# Mutating a Minibinder Against an Acinetobacter Glutamine Amidotransferase Domain

A cysteine, perched in a loop just ahead of a histidine, is the landmark of our site on a type 1 glutamine amidotransferase domain-containing protein from Acinetobacter. Its designed partner is an 88-residue minibinder with three helices and two strands. Every structure and outcome here comes from prediction, and none from experiment.

Target sequence: MAATSIKILMIITSQATMGTSTHPTGVWLEELTTPYYAFKDQNVEVDIASIQGGQIPVDPNSEQAAEKDPISVERFLKDPAAIAKVKSSLKIDQLSAQSYDAIFLPGGHGTMWDLPTSQLLAKLLSSAWQQGKVLAAVCHGPVGLINVKDSLGQAVVKGRHVSAFSNTEEVAAGLDKTVPFFIGRPLA

Starting binder: QRSAAERIAESDRLFDEVRRRFGPDVDVFLFLRELVDAAFRAQAEASEDDDDDADGMEAVVLSRDPDDPSRVTIGLAPLDAFLELLRR

Predicted structure:
């Protein structure tokens, strides 16, 4: 049987400077490239969007470790199709949550300045959540979840017990058996 | 490589600046900060292997309980576990 195609929307910061200063910032490059290739290598369709659309700002500090560049960053720099998606990203006000199975928020210091205050992002993510879609985020990307609301207008993340799996075997078993996600271990 | 403690300290400073400027709901803000801090700790535990980028990255995943769609689940998962969730 043909496998069902999965489609993920990656939404990235458009913030190029730290707050109102002139200090450059943006997405942390490996926070975009690592998940992008993890998804693409599993035959997942990936659209890349940003709050404002167009060229996604990249934090210059995430480009400077040539001797220690993550493999995904090296791959990205040689991938014209991926580069084009980052230079000409989709604008979130033109997108529908219905088109995607999940929305994924990469990190970077830029995210702290636009993701938590974007009403368009809050609306898109709330729509996705209310349609039963999965929301995911890495690094600082979780700040974008602050205004996600359920159909009653209540914050989805407020007051939740937090959990994490720190072991791939435990996570795989948990997902297979519908076990809740947990964060960390109990504090001593 | 930066330690989890160094990443957490930097992250906490950024979260404090955001709270100071935007004034988000304190309970939700503190919860999200704690999620980020826990993800950095989990990533540090998982990435004892320096060569493995994807295995070290931990995503915060917000989803519905498959057995009870009215129940909300939020937690950490490696990227491959996140993808397995979507295939169901």
């Amino acid at each position: 049987m043909a496998a069902t195609s999965i489609k993920i929307l990656m939404i990235i910061t458009s913030q190029a400077t730290m707050g109102t200063s002139t200090h450059p910032t943006g997405v942390w490059l490996e926070e975009l490239t690592t998940p992008y290739y993890a998804f693409k290598d599993q035959n997942v369709e990936v659209d890349i969007a940003s709050i404002q659309g167009g060229q996604i700002p990249v934090d210059p500090n995430s480009e400077q470790a040539a001797e220690k560049d993550p493999i995904s960053v090296e791959r990205f720099l040689k991938d014209p199709a991926a580069i084009a998606k980052v230079k000409s990203s989709l604008k979130i006000d033109q997108l529908s949550a219905q088109s995607y199975d999940a929305i994924f928020l990469p990190g970077g210091h830029g995210t702290m300045w636009d993701l938590p205050t974007s009403q368009l992002l809050a609306k898109l993510l709330s729509s996705a959540w209310q349609q039963g879609k999965v929301l995911a985020a890495v690094c600082h990307g979780p700040v974008g979840l602050i205004n996600v609301k359920d159909s009653l207008g209540q914050a989805v993340v407020k007051g939740r017990h937090v959990s994490a799996f720190s072991n791939t075997e435990e996570v795989a078993a948990g997902l297979d058996k519908t076990v809740p996600f947990f964060i960390g271990r109990p504090l001593a | 490589q930066r330690s989890a403690a160094e990443r957490i300290a930097e992250s906490d400073r950024l979260f404090d600046e955001v709270r100071r400027r935007f004034g988000p709901d304190v309970d939700v803000f503190l919860f999200l900060r704690e999620l980020v801090d826990a993800a950095f700790r989990a990533q540090a535990e998982a990435s004892e292997d320096d060569d493995d980028d994807a295995d070290g990255m931990e995503a915060v995943v917000l989803s519905r309980d498959p057995d009870d769609p009215s129940r909300v689940t939020i937690g950490l998962a490696p990227l491959d576990a996140f993808l397995e969730l979507l295939r169901r």

Each round mutates the incumbent, the best design so far. The mutations come in pairs, so their individual effects can only be inferred.

## Round 1: Phe29Leu and Ile74Val

In the binder, Phe29 of helix 2 has no steady target contact, while Ile74 of strand 2 rests against the target's Arg160. This variant's predicted binding is stronger than that of the starting design, and it becomes the incumbent.

Leu29 reaches the target's Ile146, and Val74 trades the Arg160 contact for a backbone hydrogen bond with Ser163. The smaller hydrophobic side chains may let the binder settle more snugly, though either could be responsible.

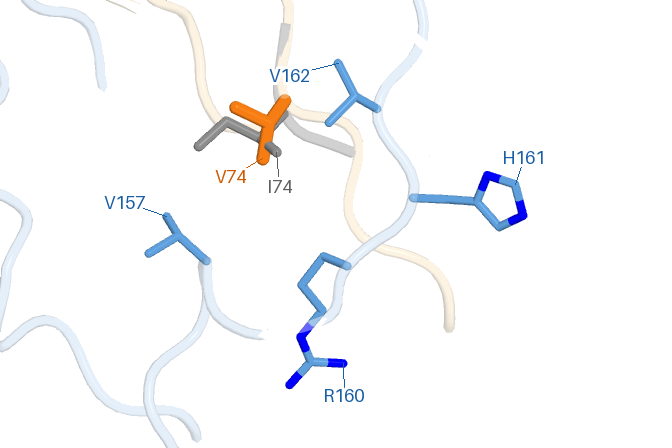
Ile74Val near Val157, Arg160, His161 and Val162, with the old side chain gray, the new one orange and target residues blue. These views use one predicted model apiece and draw its polar contacts as dashes; some don't hold up in repeat predictions, and the text doesn't count them.

## Round 2: Arg41Glu and Leu86Arg

Arg41 of helix 2 lacks a steady partner, whereas Leu86 of helix 3 nestles among the target's Ile6, Ile8, Ala102 and Val134. The substitutions sharply reduce predicted affinity.

Glu41 finds no partner either, and Arg86 only grazes Ile6. Neighboring Leu85 also loses the target's Val134. A long, charged side chain probably cannot settle into this hydrophobic patch.

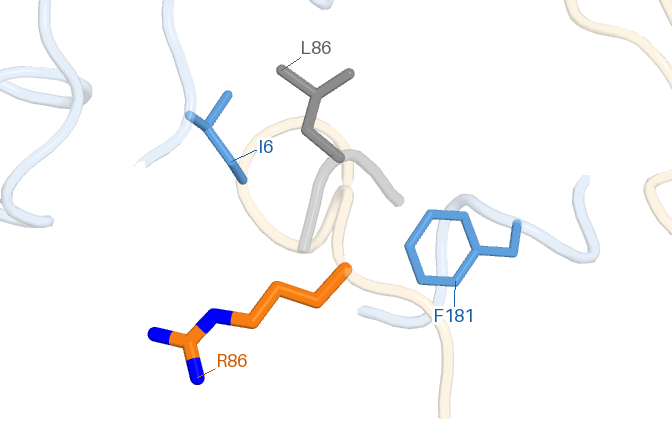
Leu86Arg near the target's Ile6 and Phe181, with the old binder overlaid on the new pose.

## Round 3: Leu32Asn and Ala81Arg

Leu32 of helix 2 lies against the target's Leu145, Ile146 and Val157, and Ala81 of helix 3 brushes Asn167. The variant's affinity is estimated to be far lower than the incumbent's.

Neither new residue holds a steady contact. The likelier culprit is Asn32, whose polar amide is a poor substitute for leucine on an aliphatic surface.

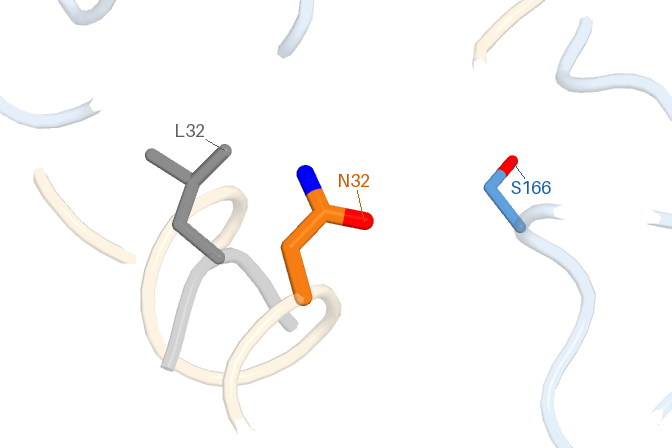
Leu32Asn and the target's Ser166, with the old binder overlaid on the new pose.

## Round 4: Leu62Met and Leu86Val

Leu62 of strand 1 touches the target's Trp129, Leu135, Val156 and Val157, and its backbone hydrogen-bonds to Leu135. Leu86 occupies the patch around Ile6. Modelled binding is on par with that of the incumbent, which stays.

The pose shifts. Met62 keeps leucine's contacts and adds Leu145, while Val86 exchanges Ile8 for Asp101. Both positions seem to tolerate another modestly sized hydrophobic residue.

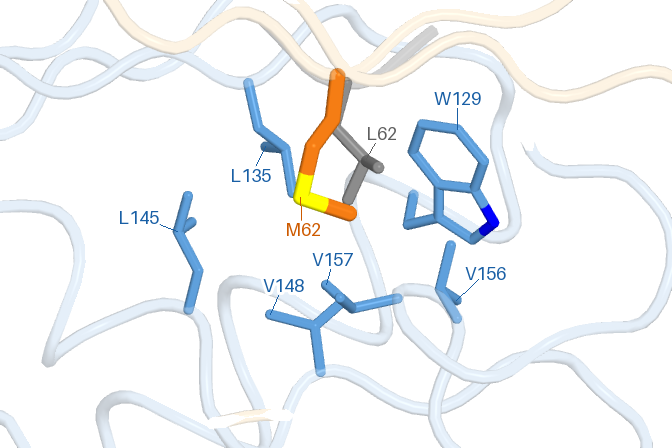
Leu62Met among the target's Trp129, Leu135, Leu145, Val148, Val156 and Val157.

## Round 5: Ala42Ile and Leu86Glu

Ala42 of helix 2 makes no steady contact, and Leu86 again starts against the target's Ile6, Ile8, Ala102 and Val134. These mutations are predicted to reduce affinity.

Ile42 skims Thr168, and Glu86 loses Ile8 but keeps the rest. Holding a carboxylate against nonpolar groups is probably costly. Alongside the arginine and valine variants, this suggests that position 86 prefers a hydrophobic residue to either charge.

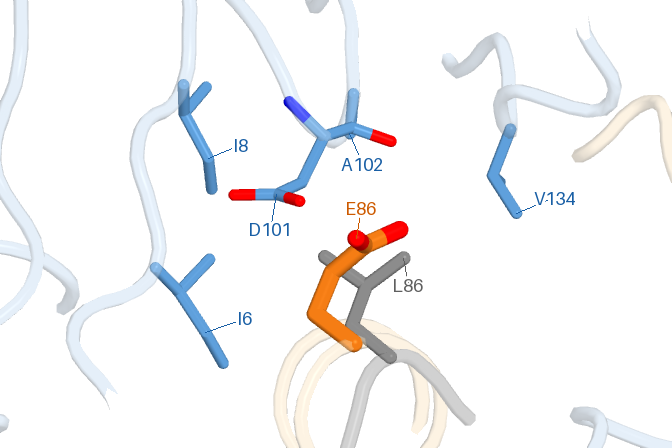
Leu86Glu beside the target's Ile6, Ile8, Asp101, Ala102 and Val134.

## Round 6: Leu35Ile and Phe82Glu

Leu35 of helix 2 has no steady contact in the incumbent. Phe82 of helix 3 sits amid the target's Ile8, Phe39, Ala102, Phe104, Val134 and Ala136. Estimated affinity falls far below the incumbent's.

Ile35 remains unengaged, and Glu82 retains only Phe39. Swapping an aromatic ring for a charge likely leaves this hydrophobic pocket underfilled.

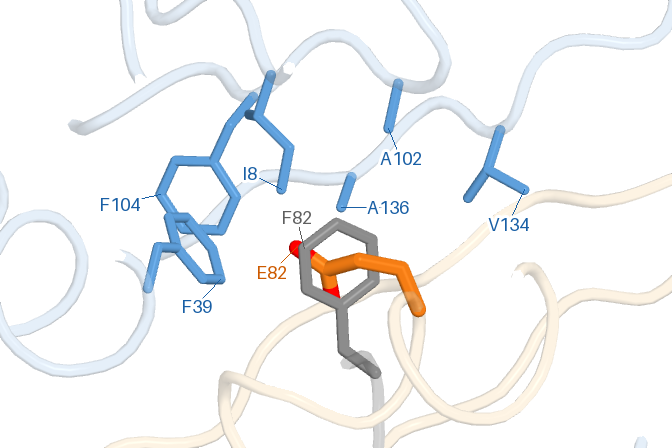
Phe82Glu with the target's Ile8, Phe39, Ala102, Phe104, Val134 and Ala136.

## Round 7: Asp27Tyr and Val74Asn

Asp27 of helix 2 leans on the target's Lys158, while Val74 makes its backbone hydrogen bond with Ser163. Computed binding is much weaker than the incumbent's.

The binder repositions, with Tyr27 against Gly159 and Asn74 just reaching Phe182, its Ser163 bond gone. Losing an acid near a lysine may hurt, as may making strand 2 more polar.

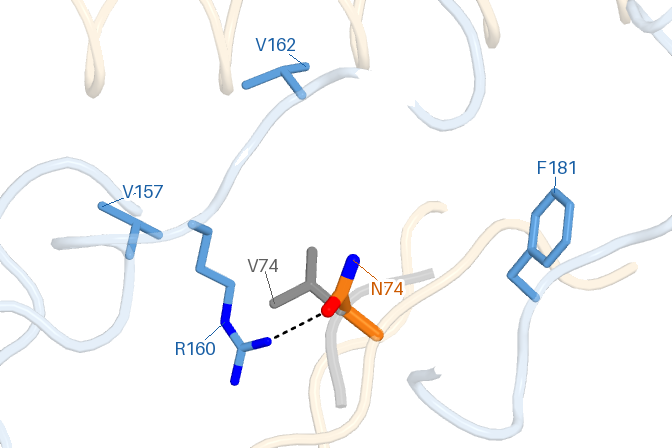
Val74Asn near the target's Val157, Arg160, Val162 and Phe181.

## Round 8: Ser11Val and Leu62Tyr

Ser11 of helix 1 lightly touches the target's His140, and Leu62 sits in the pocket beside Trp129. The pair lowers predicted affinity.

Val11 touches His140 just as lightly. Tyr62 reaches the same partners as methionine did, so these contacts do not explain the difference. A rigid ring may fit less comfortably than a flexible chain.

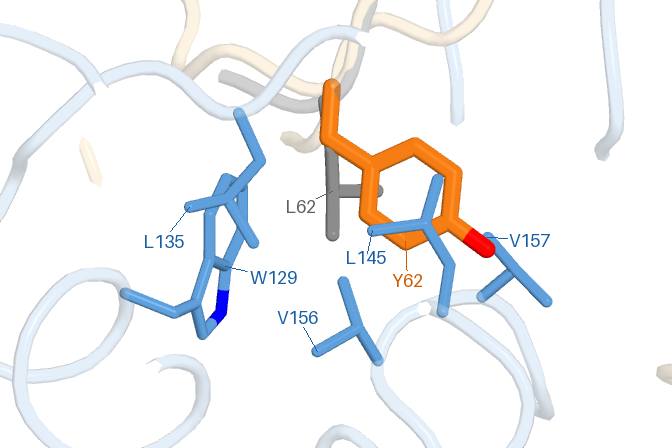
Leu62Tyr among the target's Trp129, Leu135, Leu145, Val156 and Val157.

## Round 9: Asp25Glu and Val74Ser

Asp25, in a binder loop, forms a salt bridge with the target's Lys158, and Val74 bonds to the Ser163 backbone. The variant's affinity is estimated to be much lower than the incumbent's.

In a shifted pose, Glu25 loses the salt bridge, and Ser74 meets Phe181 instead of Ser163. Charge alone may not suffice at position 25. Both polar replacements at 74 accompany large losses, hinting that this strand needs a hydrophobic residue there.

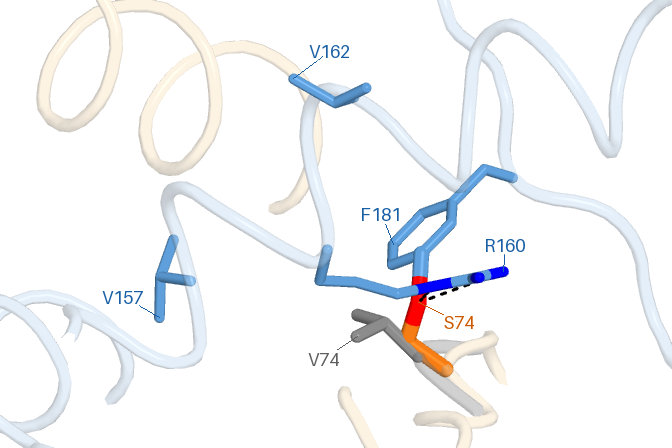
Val74Ser near the target's Val157, Arg160, Val162 and Phe181.

## Round 10: Arg21Lys and Val36Pro

Arg21 of helix 1 lies along the target's Trp113, and Val36 of helix 2 contacts Pro142. Predicted binding is far weaker than that of the incumbent.

The pose moves, Lys21 leaves Trp113 to graze Thr117, and Pro36 has no steady partner. Proline lacks the backbone NH that a helix relies on and probably distorts helix 2. Lysine may also lie against tryptophan less well than arginine's flat tip.

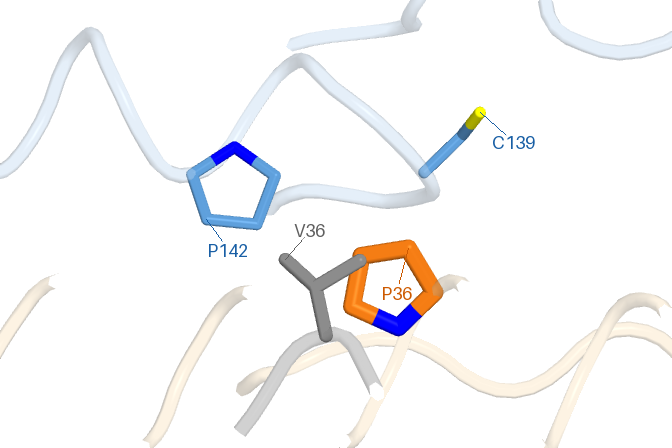
Val36Pro beside the target's Cys139 and Pro142.

## Round 11: Arg19Ile and Leu29Asn

Arg19 of helix 1 has no steady partner, while Leu29 touches the target's Ile146. These substitutions greatly reduce modelled affinity.

Neither replacement engages the target steadily. Phenylalanine also lacked a contact at 29, so losing Ile146 may not be the whole story. Polar asparagine could additionally disturb the binder's own packing.

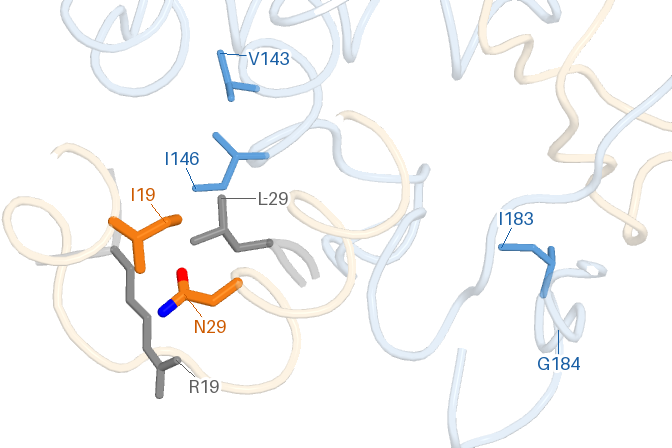
Leu29Asn and Arg19Ile with the target's Val143, Ile146, Ile183 and Gly184.

## Round 12: Ala54Val and Glu58Ala

In the loop before strand 1, Ala54 brushes the target's Thr34 and Glu58 brushes Val138. Affinity is estimated to be close to that of the incumbent, which is retained.

Val54 has no steady contact, and Ala58 skims Ala137 and Val138. The pose shifts and the Val74 bond to Ser163 disappears, suggesting that neither this bond nor these loop side chains are essential.

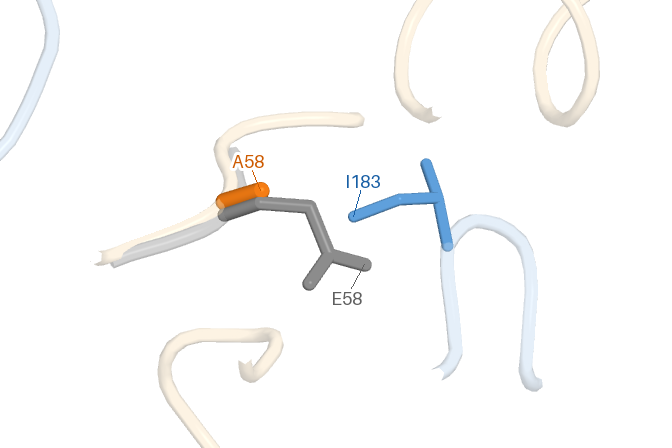
Glu58Ala shown with the target's Ile183.

## Round 13: Ala59Ser and Val61Pro

Both positions belong to strand 1. Ala59 lightly touches the target's Phe104, Ala137 and Val138, and Val61 does the same with Val134, Leu135 and Ala136. Predicted binding is much weaker than the incumbent's.

The variant cannot be placed reliably, so its contacts are unknown. Pro61 is the main suspect, since it could deform the strand between Val60 and Leu62, whose backbones pair with the target's Ala137 and Leu135.

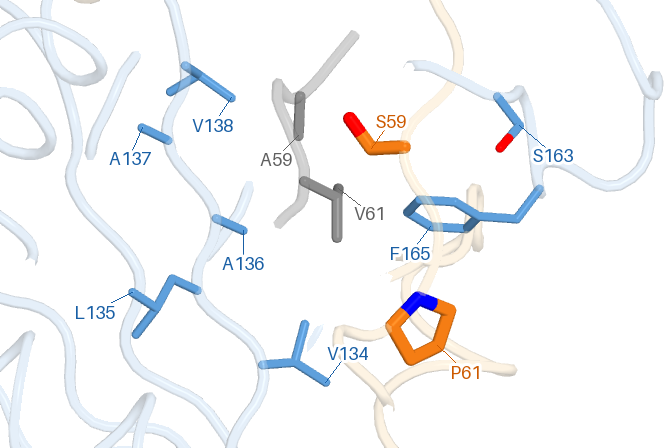
Ala59Ser and Val61Pro overlaid on the earlier pose, beside the target's Val134 to Val138, Ser163 and Phe165.

## Round 14: Pro24Val and Thr73Val

Pro24, in the loop after helix 1, touches the target's Ile146, and Thr73 of strand 2 touches Phe165. The substitutions enhance predicted affinity, and both pass into the new incumbent.

Val24 keeps Ile146, Val73 has no steady partner, and the shifted pose lacks the Val74 bond to Ser163. The contacts do not account for the gain. Valine might relax the loop or stabilize the strand.

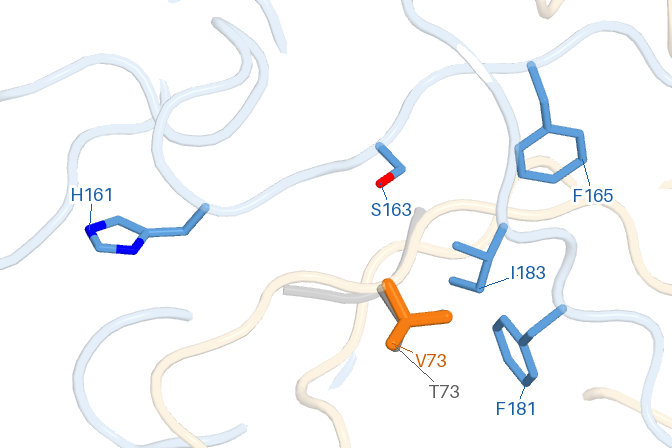
Thr73Val near the target's His161, Ser163, Phe165, Phe181 and Ile183.

## Round 15: Ser63Arg and Ala77Arg

Ser63 of strand 1 rests on the target's Val134, while Ala77 of strand 2 has no steady contact. Estimated affinity is close to the incumbent's, so neither mutation is kept.

Both arginines form salt bridges with Glu170. Arg63 retains Val134 and Arg77 meets Asn167, but the binder's Phe82 and Leu85 lose Val134. The lost hydrophobic contact may offset the new ion pairs.

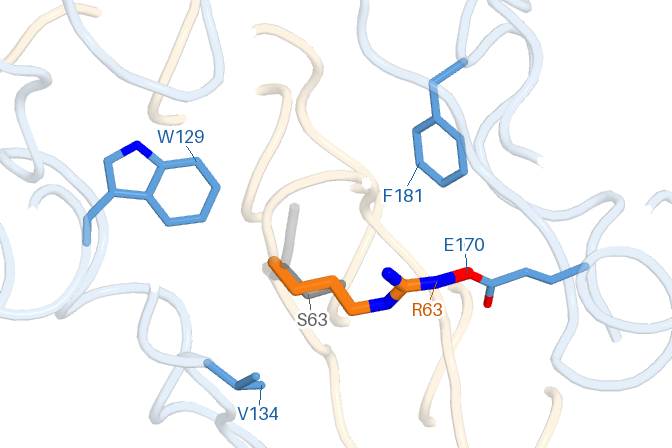
Ser63Arg with the target's Trp129, Val134, Glu170 and Phe181.

## What the target wants from a binder

The best design overall carries Pro24Val, Phe29Leu, Thr73Val and Ile74Val. It is predicted to bind more strongly than the starting design, with a confidently modelled interface.

Final binder: QRSAAERIAESDRLFDEVRRRFGVDVDVLLFLRELVDAAFRAQAEASEDDDDDADGMEAVVLSRDPDDPSRVVVGLAPLDAFLELLRR

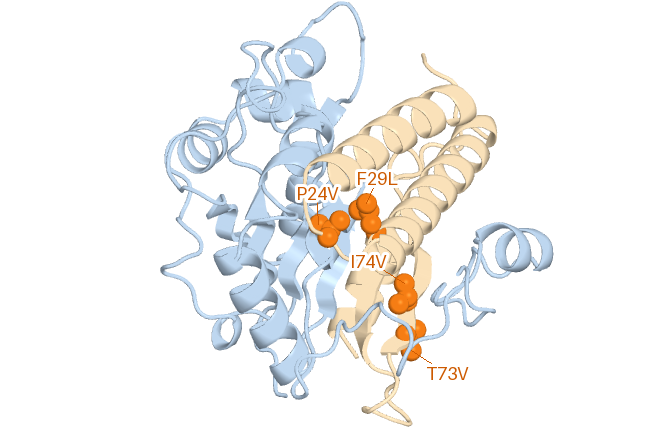
The final complex, with the target pale blue, the binder pale orange and mutated side chains as orange spheres.

The predictions favor hydrophobic side chains along a broad surface. On helix 3, that means aromatic Phe82 in the pocket by the target's Phe39 and Phe104, with leucine or valine at 86. On helix 2, it means Leu29 and Leu32 against the target's Ile146, and Val36 against Pro142. Strand 1 should keep its backbone pairing with the target's Leu135 and Ala137, with leucine or methionine at 62. Valine suits binder positions 24, 73 and 74, and Asp25 and Arg21 appear worth keeping opposite the target's Lys158 and Trp113.

The predictions disfavor charges at binder positions 82 and 86, polar residues at 29, 32 and 74, tyrosine at 62, and proline within helix 2 or strand 1, although each was tried alongside another mutation. Added salt bridges to the target's Glu170 bring no clear predicted gain.